Researcher: How does a binder cover a surface where greasy side chains lie among charged ones, spread over helices and loops? The target is a BrxA/BrxB family bacilliredoxin from Bacilli: MVYDSPIFLEIIQPMRKELTEIGFQELRSSDDVESAFAEKGITLCVVNSICGCAAGIARPAVAQAIAEGPKPDHMVTVFAGQDVEATQKARTYFKGYAPSSPSIAVLKDGNFVTLIERQQIEGHTTDDVKQKVQHALSQVQ

The starting design is an 80-residue minibinder: DRLFERRVEEFLRGLEEPEREYEQMSEEGKQNFVHLVKAATRFLMRKWARKREAGRFTPEMRRQKRRLIRVARRIKRKAQ

Modeller: It has to bury nonpolar surface without stranding charges away from water or a partner. The structures here are computed, and each mutation's effect is inferred from a prediction of the interface, so nothing is measured. Each candidate is compared with the best design so far, the reference.

Researcher: What does N32L, in the binder's second helix, do?

Modeller: It is predicted to strengthen binding, and becomes the reference. Asparagine hydrogen-bonds to target Y3, whereas leucine lightly brushes target S49, I50, C51, A80, G81 and S101. Binder A39 also settles against target I50, so the helix may sit better overall.

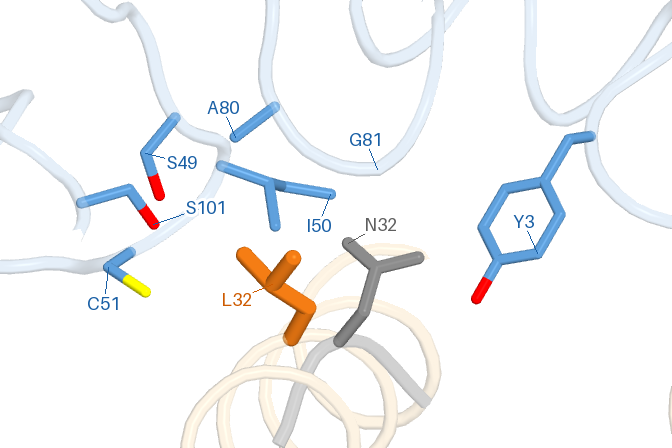
N32L among target Y3, I50, C51 and A80, with the old side chain gray, the new one orange and target residues blue. Throughout, dashed lines are the polar contacts of just the one model drawn; only those that persist from model to model count as bonds in the text.

Researcher: And Q31V with A40Q, on the same helix?

Modeller: Predicted binding weakens sharply. The original residues only graze target R118 and I11, respectively, and the candidate cannot be placed reliably. Glutamine may crowd the space beside target I11, but neither mutation is isolated.

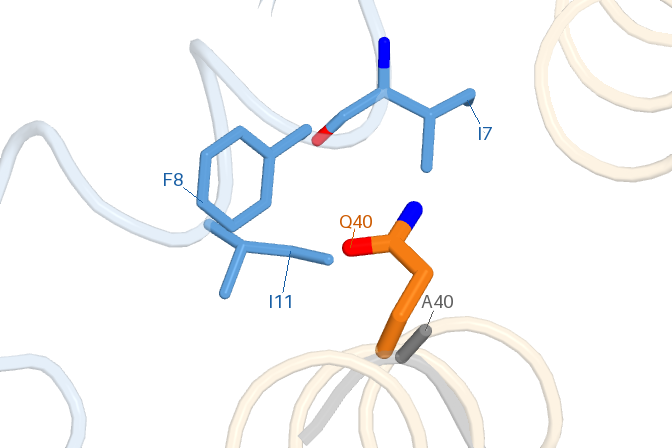
A40Q overlaid on the reference pose, near target I7, F8 and I11.

Researcher: What about P18N, F33L, H35D and E53R together?

Modeller: They are predicted to strengthen binding, and all carry forward. Like histidine, D35 rests against target C51, but it adds a salt bridge to target R118, which binder Q31 now also contacts. Positions 18 and 33 remain marginal contacts, and 53 has no steady partner. The charge pair is a plausible cause, though the credit is shared.

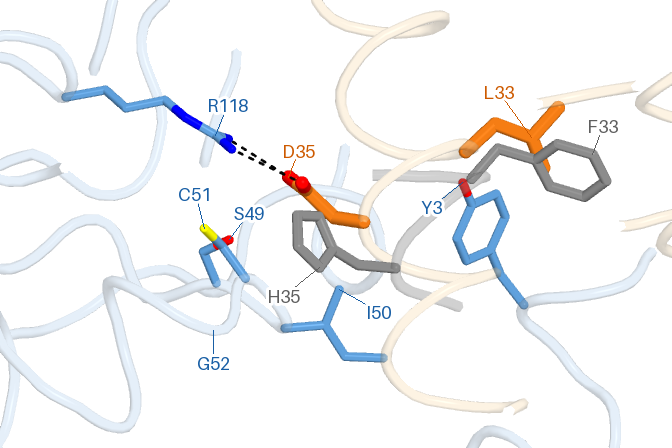
H35D and F33L with target Y3, C51 and R118.

Researcher: How do E10Y and F11Y fare in the first helix?

Modeller: The pair is predicted to weaken binding. Binder E10 only skims target S5 and P6, while Y10 lies against both and hydrogen-bonds to target D4. Y11 keeps phenylalanine's contacts with target V2, S5 and I7. These contacts don't explain the loss.

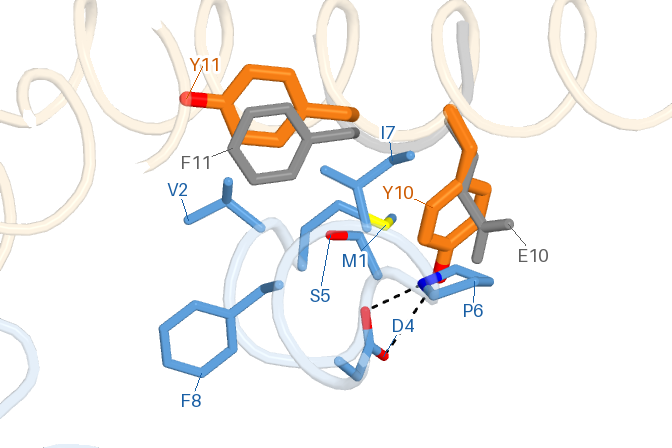
E10Y and F11Y beside target V2, D4, S5, P6 and I7.

Researcher: What happens with L32A?

Modeller: Binding is expected to weaken, so leucine stays. It sits against target A80 in the reference, whereas alanine merely grazes target Y3. A methyl group is probably too short to fill that space.

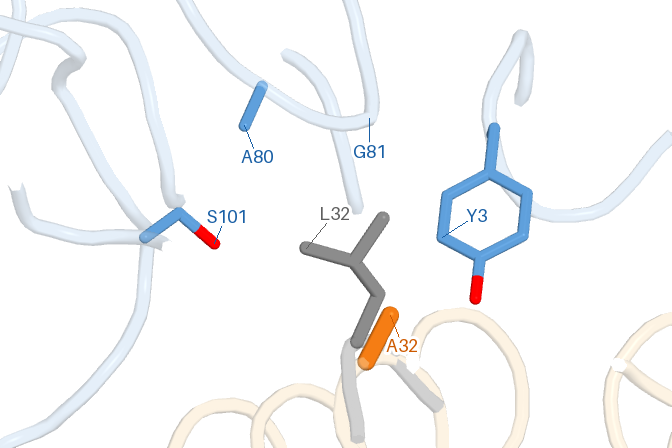
L32A near target Y3, A80, G81 and S101.

Researcher: And R7N with R42P, one on each helix?

Modeller: This candidate is predicted to strengthen binding and takes over as the reference. N7 keeps arginine's contacts with target P6 and I7, and position 42 has no steady partner either way. Binder L33 gains a backbone hydrogen bond with target Y3, while binder F43 leaves target I7. Proline can bend a helix, which might explain these shifts, but its effect isn't isolated.

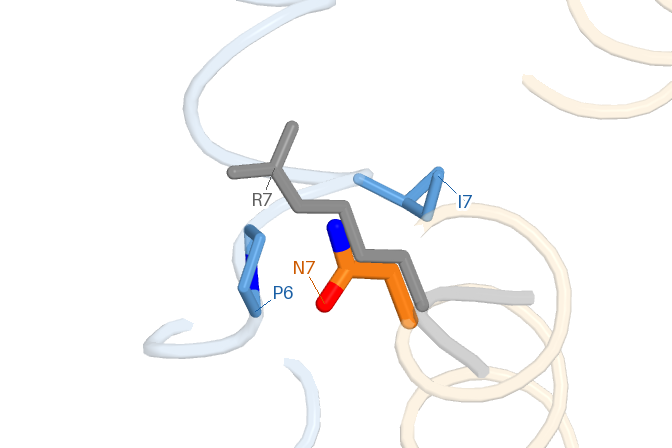
R7N beside target P6 and I7.

Researcher: What comes of E10G and F43M?

Modeller: Weaker binding is predicted. Glycine gives up the contact with target S5. Binder F43 covers target E10 and I11, but methionine retains only I11. Losing the broad ring could matter, as could glycine's tendency to loosen helices.

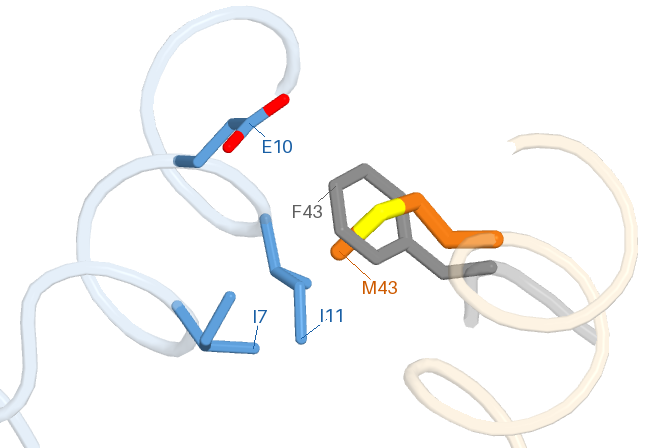
F43M with target I7, E10 and I11.

Researcher: And the binder's E10D alone?

Modeller: Predicted binding is essentially unchanged, and the reference stands. The shorter aspartate also loses target S5, suggesting that this contact is dispensable.

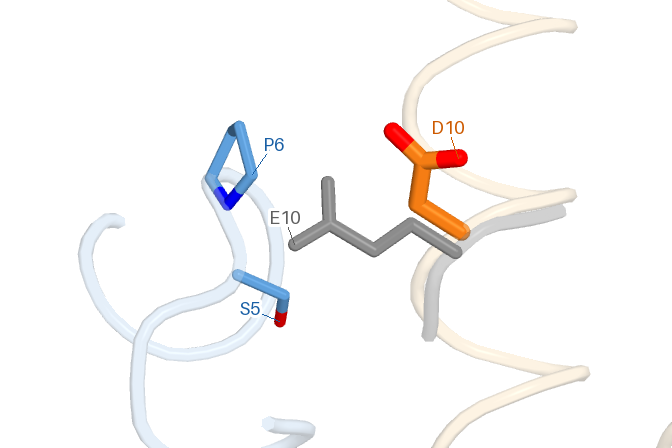
E10D near target S5 and P6.

Researcher: What does D35E do?

Modeller: It is predicted to weaken binding. Glutamate still meets target C51, but trades the salt bridge with target R118 for a hydrogen bond to the backbone of target G52. Binder L32 also loses target A80. The charge is the same, so aspartate's shorter reach seems to be what suits this spot.

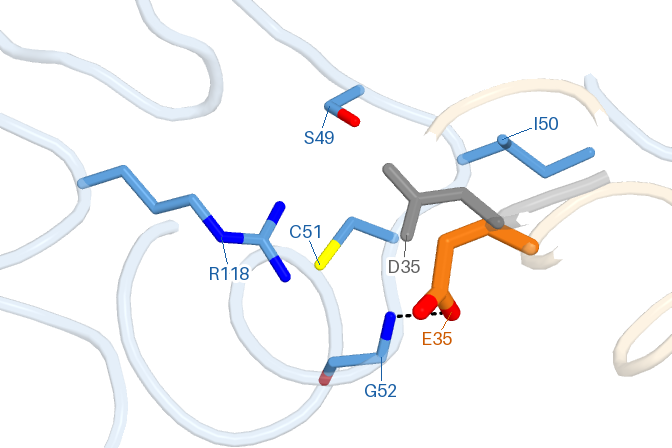
D35E with target C51, G52 and R118.

Researcher: How about Q24E, in the first helix?

Modeller: It makes little difference to modelled binding and isn't kept. Neither residue holds a contact with the target, so the new charge has no evident partner there.

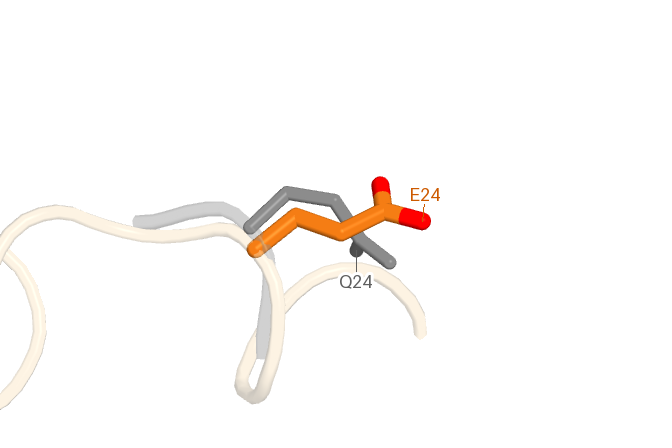
Q24E, with no target residue close enough to draw.

Researcher: What of F4L, N7F, F11W and G29M?

Modeller: Together they are predicted to weaken binding greatly. In the reference, N7 meets target P6 and I7, F11 meets target V2 and I7, and F4 and G29 skim target I7 and Y3, respectively. No dependable arrangement emerges for the candidate. Added bulk may overcrowd this stretch, but no single mutation can be blamed.

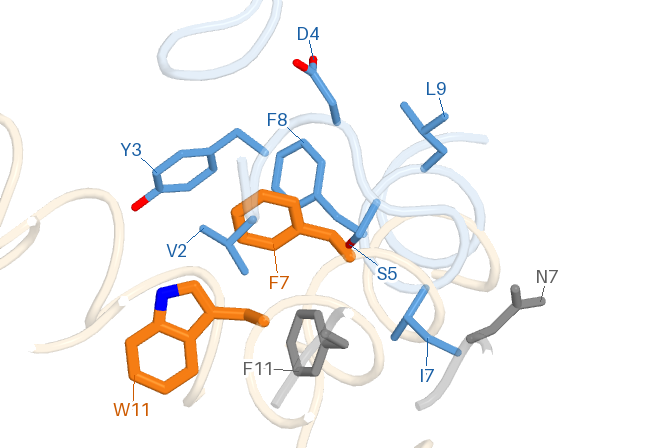
N7F and F11W overlaid on the reference pose, near target V2, Y3, I7 and F8.

Researcher: And F4Y, N7W, E28W and L36A?

Modeller: Expected binding falls steeply. Y4 leans more fully on target I7, and W7 keeps target P6 and I7. W28 lies against target A80, R91 and S101, but cannot form glutamate's salt bridge to R91. A36 keeps target Y3 and F8 while losing V2. The new aromatic contacts may not make up for thinner packing at 36.

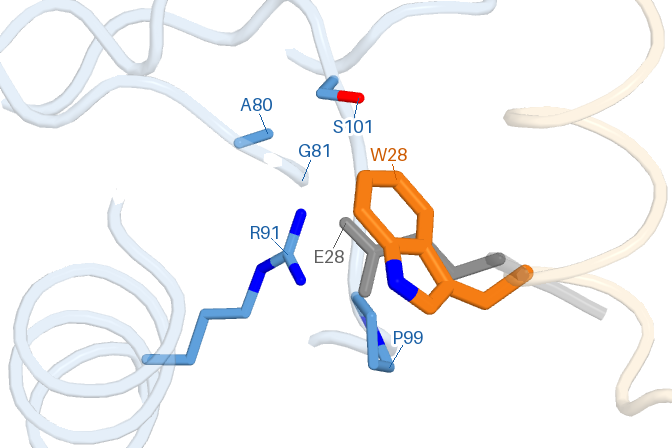
E28W among target A80, R91, P99 and S101.

Researcher: What about G29I, L32E, L36F and A40L, all on the second helix?

Modeller: Much weaker binding is predicted. I29 loses a light touch on target Y3, and E32 puts a charge where leucine lay against target A80. F36 exchanges target V2 for I50, while L40 reaches target F8. Binder F11 and L15 lose target I7 and V2, respectively, and the hydrogen bond from binder L33 disappears. The larger side chains may be displacing the target's N-terminal segment.

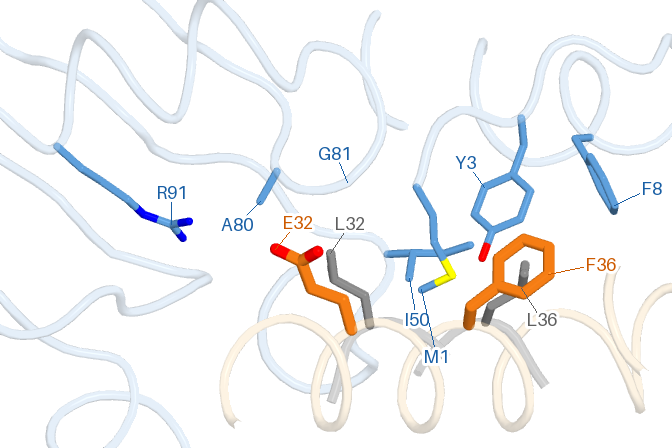
L36F and L32E with target Y3, F8, I50 and A80.

Researcher: How do E28L and G29T compare?

Modeller: They leave predicted binding about level, so the reference holds. Leucine keeps glutamate's contact with target P99 without the salt bridge to target R91, and threonine loses glycine's faint contact with target Y3. That bridge appears to contribute little.

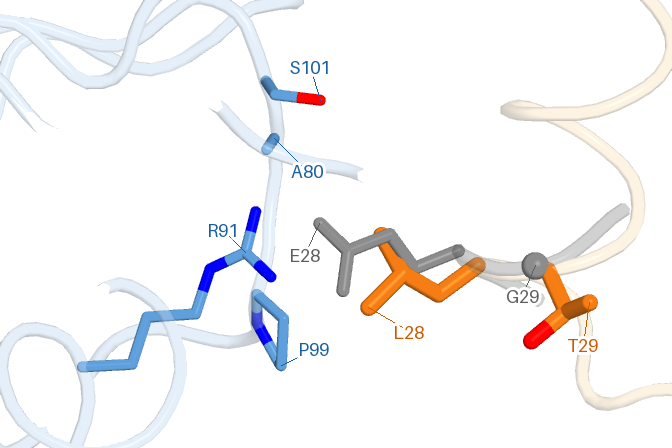
E28L and G29T near target A80, R91, P99 and S101.

Researcher: And E21R, E28D, D35H and R46E?

Modeller: This set is predicted to weaken binding severely. Histidine keeps target C51 but loses the bridge to target R118, and D28 loses target R91 and P99. Binder Q31 and L32 also come away from target R118 and A80. Positions 21 and 46 have no steady contacts before or after. This fits a preference for D35, although the other mutations may contribute.

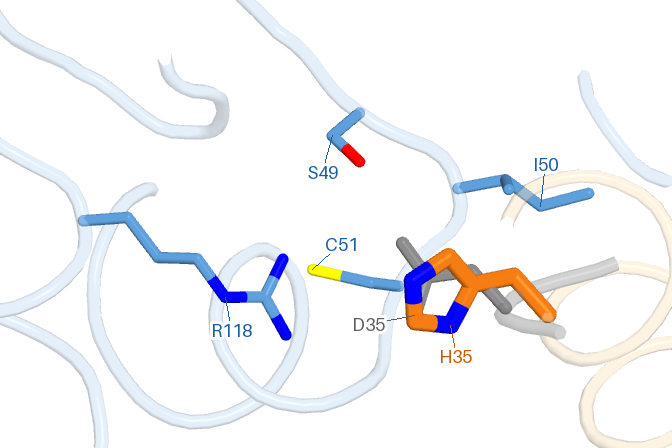
D35H beside target I50, C51 and R118.

Researcher: What does V8A do in the first helix?

Modeller: Computed binding hardly moves, and valine stays. Alanine only brushes target I7, where valine sits snugly, but binder F43 regains that residue, perhaps compensating.

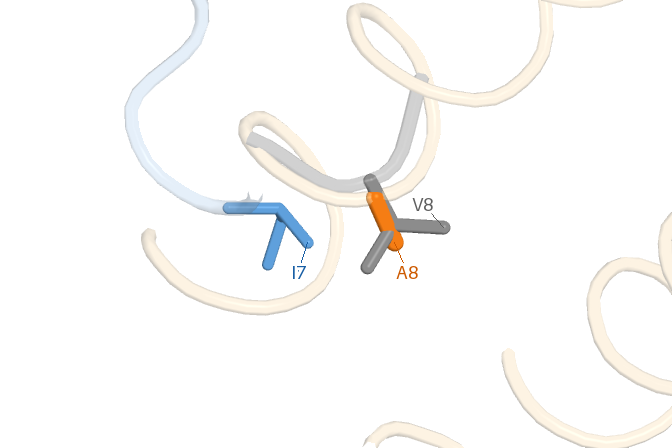
V8A beside target I7.

Researcher: And the binder's E10I?

Modeller: No appreciable change in binding is predicted, so it isn't adopted. Isoleucine meets target S5 as glutamate does, suggesting that this position needs no charge.

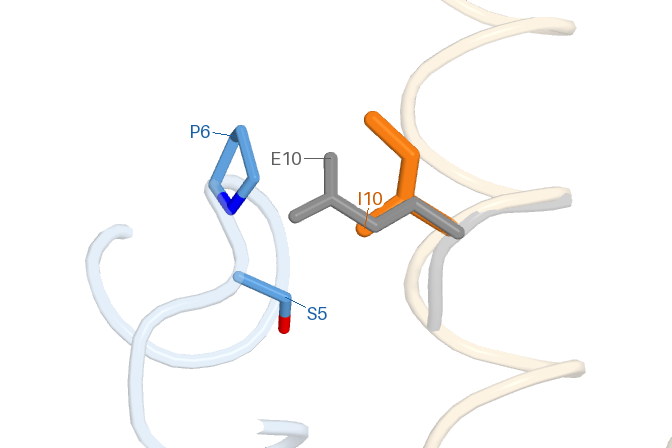
E10I near target S5 and P6.

Researcher: Which design comes out best overall?

Modeller: The one carrying R7N, P18N, L33 in place of F33, N32L, H35D, R42P and E53R. Its interface is modelled confidently, and it is predicted to bind far more strongly than the start: DRLFERNVEEFLRGLEENEREYEQMSEEGKQLLVDLVKAATPFLMRKWARKRRAGRFTPEMRRQKRRLIRVARRIKRKAQ

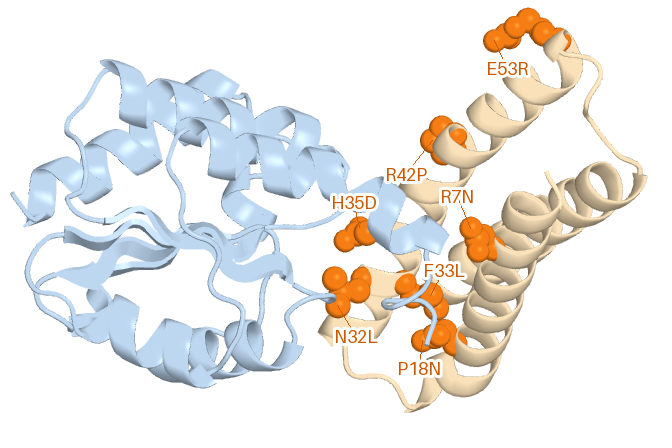
The final complex, with the target pale blue, the binder pale orange and side chains that differ from the start as orange spheres.

Researcher: So what does this target want from a binder?

Modeller: The predictions favor leucine at binder position 32, reaching target A80, and aspartate at 35, touching target C51 and pairing with R118. Single mutations support both. They also favor keeping nonpolar cover over the target's N-terminal segment: binder F11, L15, L36, F43 and L44 against target V2, Y3, I7, F8 and I11. That rests on contacts and grouped mutations, so it is less certain. Binder L33 adds a backbone hydrogen bond with target Y3, and binder K47 pairs with target E10.

Binder positions 8, 10, 24 and 28 tolerate some substitutions. The predictions disfavor shrinking 32 to alanine, lengthening or removing the acid at 35, and loading the interface with several bulkier side chains at once. Position 40 is probably best kept small, since both candidates that enlarge it fare much worse, though each carries other mutations.